The target is a MarR family transcriptional regulator from Eubacteriales, a member of a well-known family of DNA-binding proteins. The binder is a minibinder of 81 residues.

Target sequence: MITQKGYEELVKIDSIRTLRVFLKLAQLANFEGNTSVTQSVIAKELNLKNKSNVNIAIAELFQKDFIRKKIEGKKITYYLNPDYFVTQKGYKVLQKDYENLNFDISLALKNLNWEEI

Starting binder sequence: NNVDAEKYTSHKKVQEFIREFAERARGKVTIEPGVEDGLKVIVVKAPNNLSVKIFDMKDGAYVIIITEDGVDQPFYVPAEQ

Folding the sequences together gives this model.
Amino acid sequence: MITQKGYEELVKIDSIRTLRVFLKLAQLANFEGNTSVTQSVIAKELNLKNKSNVNIAIAELFQKDFIRKKIEGKKITYYLNPDYFVTQKGYKVLQKDYENLNFDISLALKNLNWEEI
Amino acid sequence: NNVDAEKYTSHKKVQEFIREFAERARGKVTIEPGVEDGLKVIVVKAPNNLSVKIFDMKDGAYVIIITEDGVDQPFYVPAEQ
């Protein structure tokens, strides 16, 4: 369920593409407030021409703190901000999961497979 | 290191990213400027299906997409103050 604060912040997004990507993630989110859907699947379901459009939208959502991500090997799980999107699991539990997500670009670089280069 | 990051962007954090990526790739990178979907992009490629696209968002911010084996990780780099 998108919260009142979530609607207030969503209307400030200029890009319809970014809005549609957020709504798709909200549609696909499980009870834990997250989804592991790939950018290719999102692009296909939204009839977008390529993954770059989805990636730019995801970067904007991440920058505006609509979402955070958890990375486990090659699996990326997107967590929706409980301030903007809640499930029946409840805000306090969702926020504890969300506030502990900290994955930056430096960590991403370290986790790449550099051995074969 | 044969990478001149200032050639591609004035944004210092994006320059540092380019230098660090090239350093970890032991200089085995190609860097090509281009345009994608109306945005200036810098395409950096390394061996092992490892690549980066760096989009100039026109407001001084950048979107960096790291791709490994077809899996994309997008990051936002705010404009410098």
């Amino acid at each position: 369920m998108i919260t009142q604060k979530g609607y207030e912040e969503l209307v400030k997004i200029d890009s319809i593409r970014t809005l549609r990507v957020f709504l798709k993630l909200a549609q696909l989110a499980n009870f834990e407030g997250n989804t592991s859907v790939t950018q290719s699947v999102i692009a296909k379901e939204l009839n977008l021409k390529n993954k770059s459009n989805v990636n730019i939208a995801i970067a904007e959502l991440f920058q505006k703190d609509f979402i955070r991500k958890k990375i486990e090997g090659k699996k990326i799980t997107y967590y929706l901000n409980p301030d903007y999107f809640v499930t029946q699991k409840g805000y306090k539990v969702l926020q504890k999961d969300y506030e502990n997500l900290n994955f930056d670009i430096s960590l991403a670089l370290k986790n790449l497979n550099w051995e074969e280069i | 290191n044969n990478v001149d990051a200032e050639k591609y962007t004035s944004h210092k954090k994006v320059q540092e990213f380019i230098r660090e990526f090239a350093e970890r790739a032991r200089g085995k990178v190609t860097i090509e400027p281009g345009v994608e979907d109306g945005l200036k992009v810098i395409v950096v490629k390394a061996p092992n299906n490892l690549s980066v696209k760096i989009f100039d968002m026109k407001d001084g911010a950048y979107v960096i997409i790291i791709t490994e084996d077809g899996v994309d990780q997008p990051f936002y780099v705010p404009a410098e103050q």

The site poses a mixed chemical problem. Part of it is greasy: I56, I58 and A59 on one target helix, I105 and L109 on another, and L112, W114 and I117 in the tail that follows. Around these sit target lysines, notably K51, K69 and K74, and a polar stretch formed by S52, N53 and N55. A binder must bury oily surface without stranding the charges and amides beside it.

The starting design answers with a helix carrying F17, F21 and R24, and with strands that present L50, F55, V63, D72 and F75. Each round below tests one or more substitutions on the baseline, meaning the best design so far. A substitution joins the baseline only if the design carrying it is predicted to be better. Structures and outcomes alike are computed, not measured, so every effect on binding described here is a prediction.

## Round 1: L50Q

L50 lies on the binder's third strand, and this substitution makes it glutamine. The predicted effect is strongly negative, and the baseline is unchanged. In the baseline, L50 packs against target L112 and W114, two large hydrophobic side chains. With Q50 the model settles on no reliable placement of the binder, so there are no new contacts to read. A likely reason is polarity: glutamine's amide is a poor substitute for leucine's oily side chain against such neighbors.

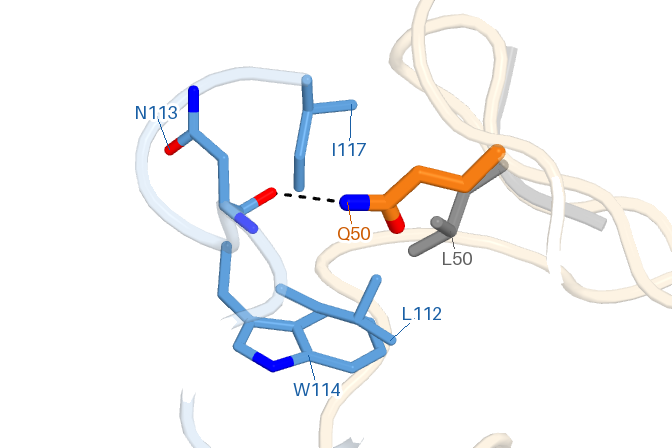
L50Q on the binder, with the old side chain in gray, the new one in orange, and target residues L112, N113, W114 and I117 in blue. These views use one predicted model apiece and draw its polar contacts as dashes; the description keeps to bonds found in a majority of the models.

## Round 2: E68P

On the fourth strand, E68 becomes proline. Predicted affinity falls steeply, and the baseline stays as it was. E68 does two jobs there: it packs on target L112, and its side chain hydrogen-bonds to the backbone of target N113. The P68 variant yields no trustworthy pose, so its own contacts cannot be described. Proline has no carboxylate, and the inference is that losing this polar group costs the binder its hold on N113.

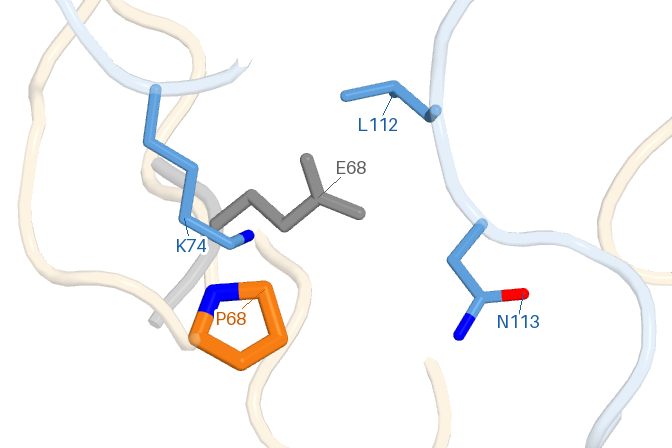
E68P, with the variant laid onto the earlier design's pose, near target residues K74, L112 and N113.

## Round 3: V43I and Q73D

Two substitutions arrive together: V43I on the second strand and Q73D on the fifth. The predicted effect is positive, and both enter the baseline. Residue 43 has no steady target contact either before or after. At residue 73 the chemistry changes: Q73 packs on target I71 and F103, whereas D73 forms a salt bridge with target K69 and packs on I76. Pairing an acid with a lysine is a plausible source of the gain, but the two substitutions are not tested apart, so the credit remains shared. Elsewhere, L50 gains packing on target I117 and D72 on K51, while R24 loses its packing on K110.

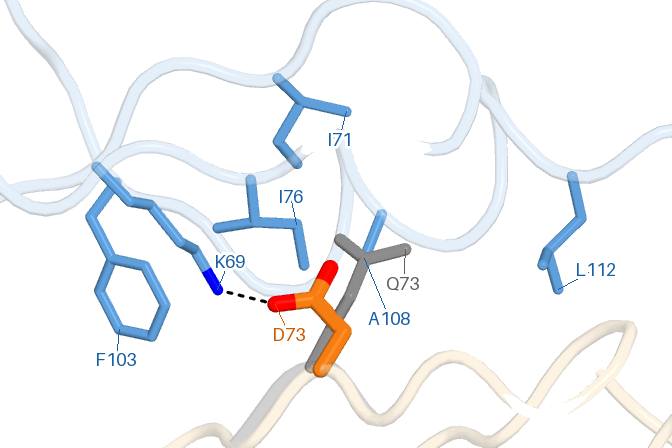
Q73D on the binder's fifth strand, with target residues K69, I71, I76, F103, A108 and L112.

## Round 4: F21R and L50I

This round combines F21R on the first helix with L50I on the third strand. The pair is expected to hurt badly, and neither substitution is kept. R21 still packs on target W114, as F21 did. I50, however, has no steady target contact, where L50 packed on L112 and I117. The damage spreads: binder F17 and I64 both lose target I105, and F75 loses K69. New contacts from E36 to target N50 and from I65 to S52 do not make up for this in the prediction. Lost hydrophobic packing fits the result, though the round cannot say which substitution matters more.

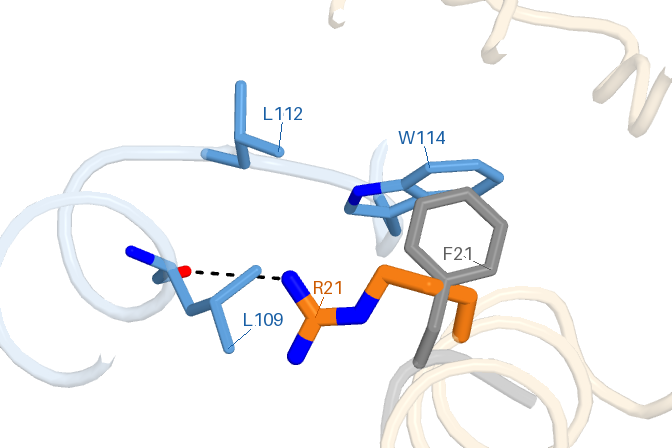
F21R on the binder's first helix, near target residues L109, L112 and W114.

## Round 5: F21R

Now F21R is tried alone. Predicted affinity again falls by a large margin, and F21 remains in the baseline. F21 packs on target W114, one aromatic ring against another. The single variant gives no dependable pose, so the fate of that contact is unknown. The round does show that F21R is enough by itself to spoil the prediction, which leaves the share owed to L50I in the previous round open. Trading an aromatic side chain for a charged one at a hydrophobic contact is the likely trouble.

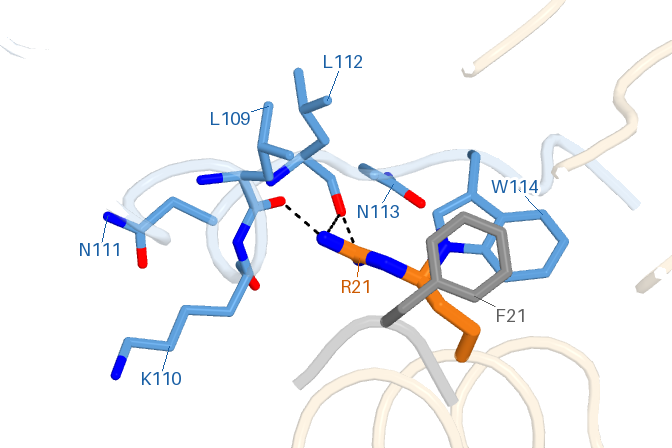
F21R as a single substitution, with target residues L109, K110, N111, L112, N113 and W114.

## Round 6: R24D and F55W

R24D reverses a charge on the first helix, while F55W enlarges an aromatic side chain on the third strand. Together they are predicted to be strongly harmful, and the baseline holds. The contacts at the two positions explain little: D24 still packs on target W114, and W55 still packs on S52 and I56. The losses lie elsewhere. E36 gives up its hydrogen bond to target S52, D37 its bond to N53, and N48 its bond to the backbone of E116. Those missing polar contacts may contribute, but neither substitution can be singled out.

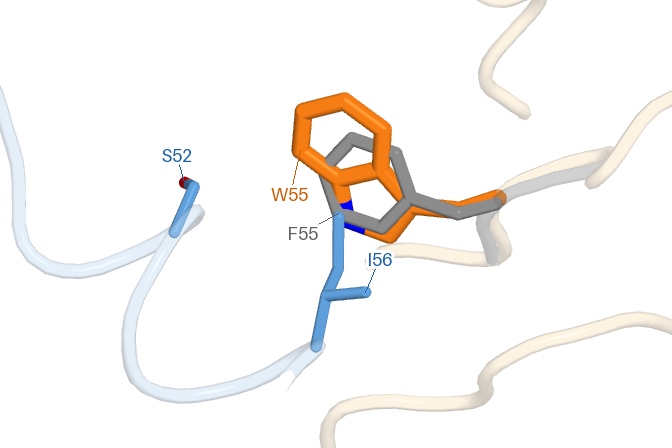
F55W on the binder's third strand, beside target residues S52 and I56.

## Round 7: D72S

D72, on the fifth strand, becomes serine. The predicted effect is negative and large, so D72 stays. This aspartate is among the busiest polar residues in the interface. Its side chain forms a salt bridge with target K51 and a hydrogen bond to N55, and its backbone hydrogen-bonds to Q39. With S72 no confident arrangement of the complex emerges. Serine is polar but uncharged, so it cannot replace the salt bridge to K51, and that is the simplest inference for the fall.

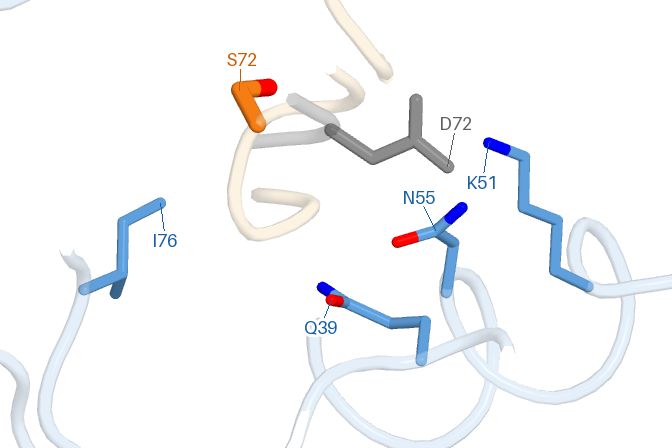
D72S, with the variant laid onto the earlier design's pose, near target residues Q39, K51, N55 and I76.

## Round 8: F55I

F55, on the third strand, becomes isoleucine. The prediction is essentially neutral, and with no gain to justify the change, the baseline keeps F55. The phenylalanine packs on target S52 and I56; I55 holds on to I56 but lets go of S52. Nearby, binder K53 picks up a hydrogen bond to S52. Since isoleucine is also hydrophobic, it can plausibly serve against I56 even without the aromatic ring.

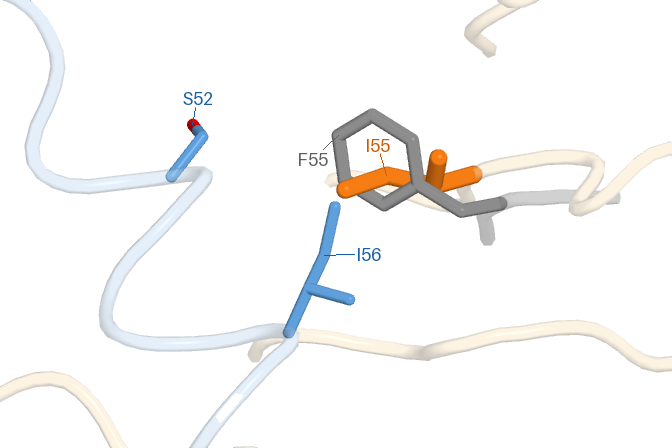
F55I on the binder, with target residues S52 and I56.

## Round 9: V63R

V63R puts a long, charged side chain on the fourth strand. Predicted affinity drops heavily, and V63 is retained. V63 packs on target I56 and A59, a small greasy patch. In the variant the whole pose shifts, and R63 instead meets target F62, Q63 and D65, forming a salt bridge with D65 and a hydrogen bond to the backbone of F62, with the like charge of target R68 close by. The shift also costs the E36 bond to S52, the D37 bond to N53 and the packing of F55 on I56. The inference is that a charged side chain does not belong against I56 and A59, and that its new partners do not compensate.

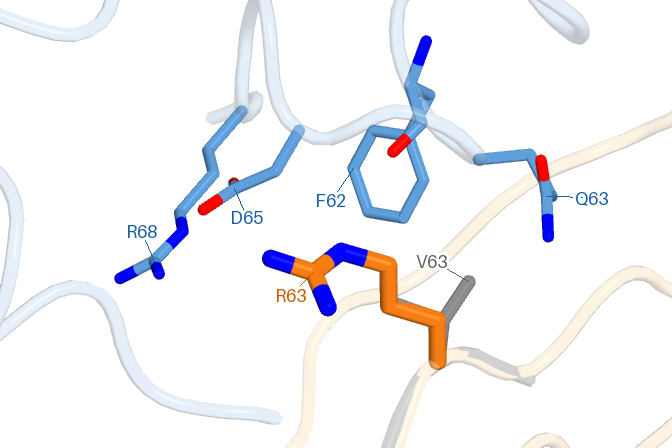
V63R, with the old binder laid onto the new pose, near target residues F62, Q63, D65 and R68.

## Round 10: A25E

A25, on the first helix, becomes glutamate. This is expected to hurt considerably, and the alanine remains. A25 only grazes target W114 and I117, while E25 packs on W114 more definitely. Yet the surroundings suffer: L50 loses I117, I64 loses I105, and N48 loses its hydrogen bond to the backbone of E116. Gains by R24 on L109 and E68 on N113 do not rescue the prediction. One reading is that the spot has little room for a side chain larger than alanine.

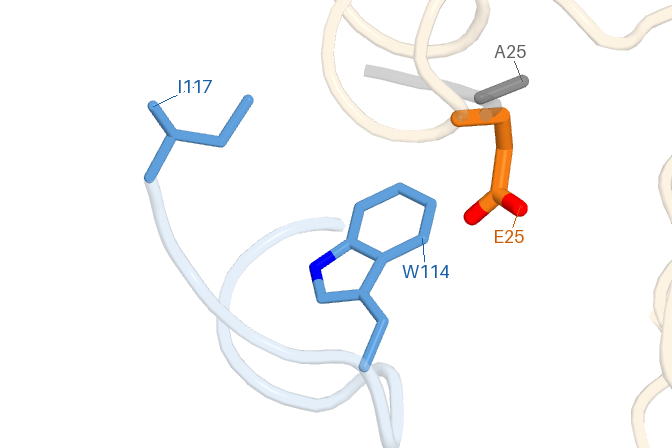
A25E on the binder's first helix, facing target residues W114 and I117.

## Round 11: V44I

On the second strand, V44 becomes isoleucine. The predicted effect is positive, and I44 joins the baseline. Neither the valine nor the isoleucine has a steady contact with the target, and no other contact is recorded as changing. The interface therefore offers no explanation. An effect within the binder itself is possible, but the contacts cannot show it.

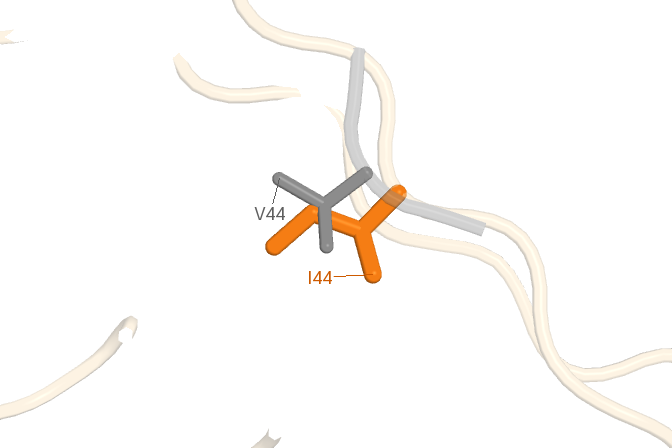
V44I on the binder's second strand, with no target residue close enough to be drawn.

## Round 12: L50W and I65R

L50W, on the third strand, is paired with I65R, on the fourth. Predicted affinity falls far below the baseline, which is left alone. W50 keeps the packing on target L112 and I117. R65 exchanges packing on target N55 for hydrogen bonds to S52 and N55, which looks favorable on its own. But F55 loses I56, D69 loses its salt bridge with K74, and N48 loses its packing on E116. These losses fit the poor outcome better than anything at the substituted positions, and the blame cannot be divided between the two.

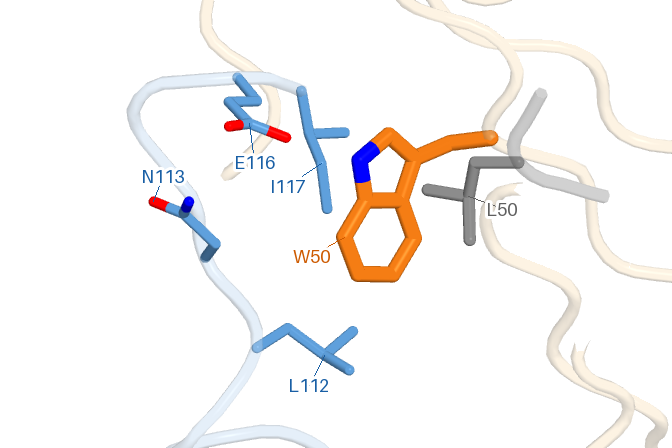
L50W on the binder, with target residues L112, N113, E116 and I117.

## Round 13: V52A

V52A trims a side chain on the third strand. The substitution is expected to help, and A52 is carried forward. Residue 52 has no steady target contact in either form, so any influence is indirect. F21 gains packing on target L109, and A25 packs on W114. R26 exchanges a backbone-to-backbone hydrogen bond with I117 for one from its side chain to the same residue's backbone, while N48 loses its contacts with E116. These shifts accompany the gain without clearly explaining it.

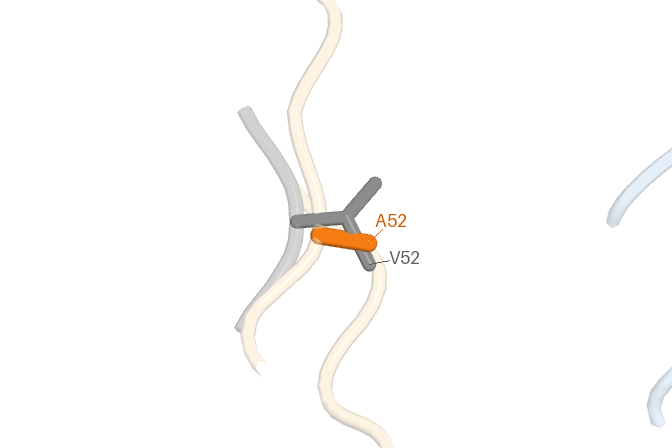
V52A on the binder's third strand, with no target residue close enough to be drawn.

## Round 14: A25Y

Position 25 returns, this time as tyrosine. The predicted effect is severely negative, and the baseline keeps its alanine. A25 packs on target W114, and an aromatic ring might seem a natural partner for tryptophan. Instead, the model finds no convincing pose for Y25. As with glutamate at this position, the side chain is much larger than alanine, so limited space is a reasonable inference for both.

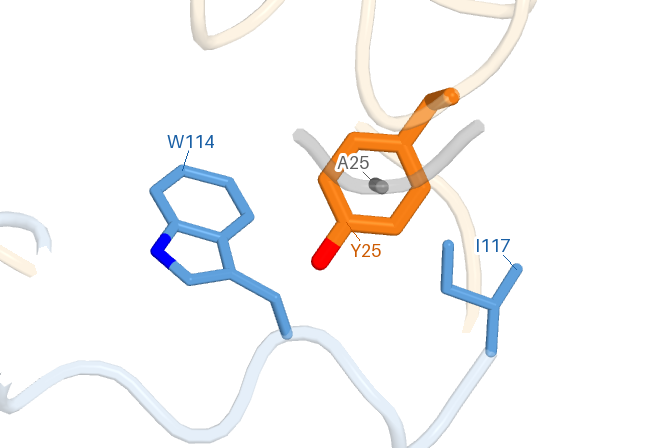
A25Y on the binder's first helix, near target residues W114 and I117.

## Round 15: P33L and N48K

P33L on the first strand is combined with N48K in a loop. The combination is predicted to be much worse, and neither change is adopted. Residue 33 has no steady target contact in either form. N48 hydrogen-bonds to the backbone of target N113 and E115 and packs on I117; K48 merely packs on E116. Other contacts loosen too: F21 loses L109, L50 loses L112, and F75 loses D104. The lost hydrogen bonds may matter, but the pair leaves the cause unresolved.

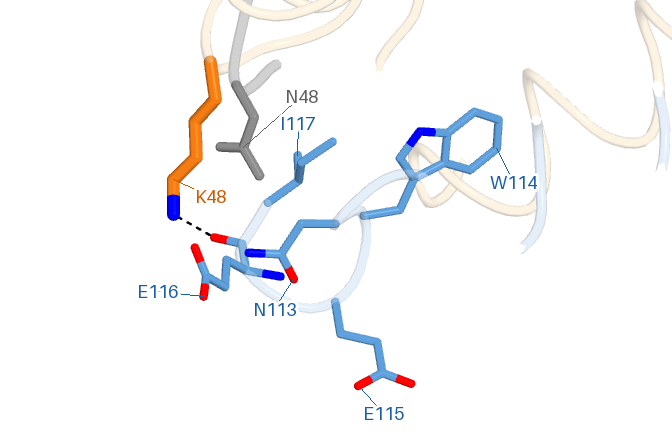
N48K in the binder's loop, with target residues N113, W114, E115, E116 and I117.

## Round 16: E68D

E68D shortens an acidic side chain on the fourth strand while keeping its charge. Even so, predicted affinity falls sharply, and E68 stays in place. D68 still packs on target L112 but no longer hydrogen-bonds to the backbone of N113. N48 also loses I117, and F75 loses K69, while A25 gains I117. The inference is one of reach: charge alone is not enough if the shorter side chain cannot maintain the bond to N113.

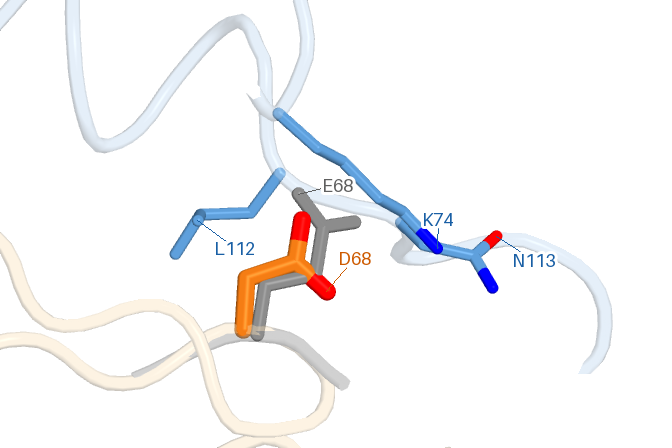
E68D on the binder's fourth strand, near target residues K74, L112 and N113.

## Round 17: N48K and D56E

N48K returns, now accompanied by D56E on the third strand. The predicted effect is close to nil, so the baseline does not change. K48 gives up the hydrogen bonds to the backbone of target N113 and E115, and the packing on I117, but it packs on E115, whose opposite charge may soften the loss. Residue 56 has no steady target contact as aspartate or glutamate. N48K is thus tolerated in this company, which casts some suspicion on P33L in round 15, although D56E could be masking a cost.

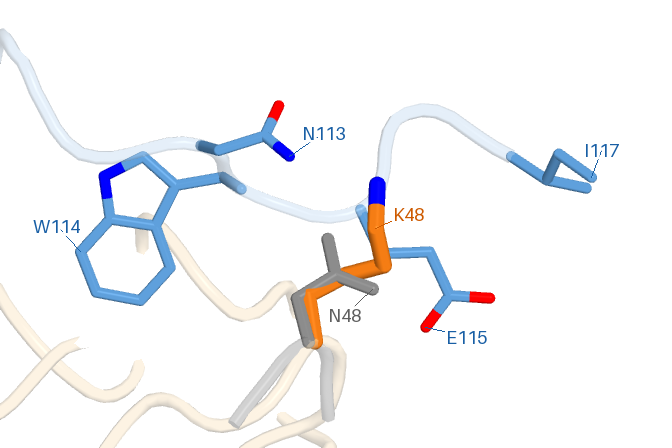
N48K in the round with D56E, beside target residues N113, W114, E115 and I117.

## Round 18: F75R

F75, on the fifth strand, becomes arginine. This is expected to hurt greatly, and the phenylalanine is kept. F75 packs on target K69, F103, D104, I105 and A108, making it a broad hydrophobic anchor. R75 instead packs on L107 and lies close to the like charge of K69. I64 also loses I105, and D73 loses I76. Replacing an aromatic side chain with a positive charge near a lysine plausibly accounts for the fall.

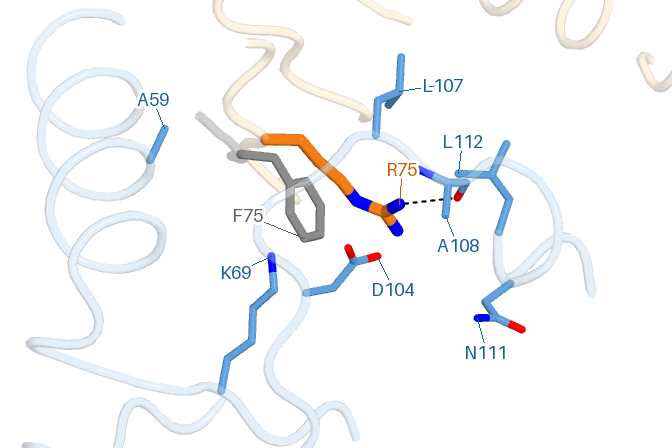
F75R on the binder, with target residues A59, K69, D104, L107, A108, N111 and L112.

## Round 19: D37N

D37, in a loop, becomes asparagine. Predicted affinity falls, plainly but not drastically, and D37 stays. The aspartate hydrogen-bonds to target N50 and N53; N37 has no steady target contact. Around the tail, K28 and P47 move from I117 to E115, K28 forming a salt bridge there, and R26 loses its bond to the backbone of I117. Asparagine is similar in size but lacks the charge, which suggests that the carboxylate matters for holding the two target asparagines.

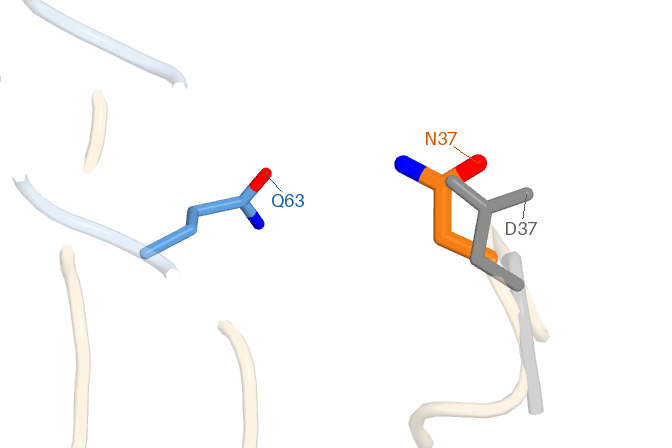
D37N, with the old binder laid onto the new pose, near target residue Q63.

## The design that emerges

The best design overall is the baseline left standing after round 19. It carries V43I, V44I, V52A and Q73D, and its predicted affinity is far above that of the starting design.

Final binder sequence: NNVDAEKYTSHKKVQEFIREFAERARGKVTIEPGVEDGLKVIIIKAPNNLSAKIFDMKDGAYVIIITEDGVDDPFYVPAEQ

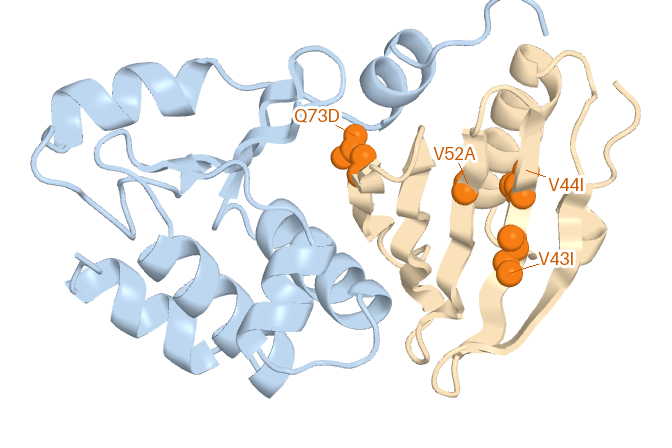
The whole final complex, with the target in pale blue, the binder in pale orange, and the side chains that differ from the start shown as orange spheres.

## What this target wants from a binder

The predictions favor hydrophobic side chains over the greasy ground. F21 against target W114 and L109, and F75 across F103, I105 and A108, should stay aromatic rather than become arginine. V63 should stay small and oily over I56 and A59. Position 55 is more forgiving, since isoleucine does about as well as phenylalanine there. At position 50, leucine is the safest choice: glutamine is predicted to fail alone, while isoleucine and tryptophan were tried only in losing pairs.

They also favor acids where the target offers lysines or polar groups. D72 suits K51 and N55, D37 suits N50 and N53, and E68 reaches the backbone of N113 in a way that neither aspartate nor proline matches. D73 facing K69 looks promising, though its gain is shared with V43I.

Position 25, beside W114, seems to want nothing larger than alanine. Position 48 is less certain, because lysine there is neutral in one pairing and part of a large loss in another. Finally, V44I and V52A are predicted to help without touching the target, so residues behind the interface deserve testing too, even when the contacts cannot say why they matter.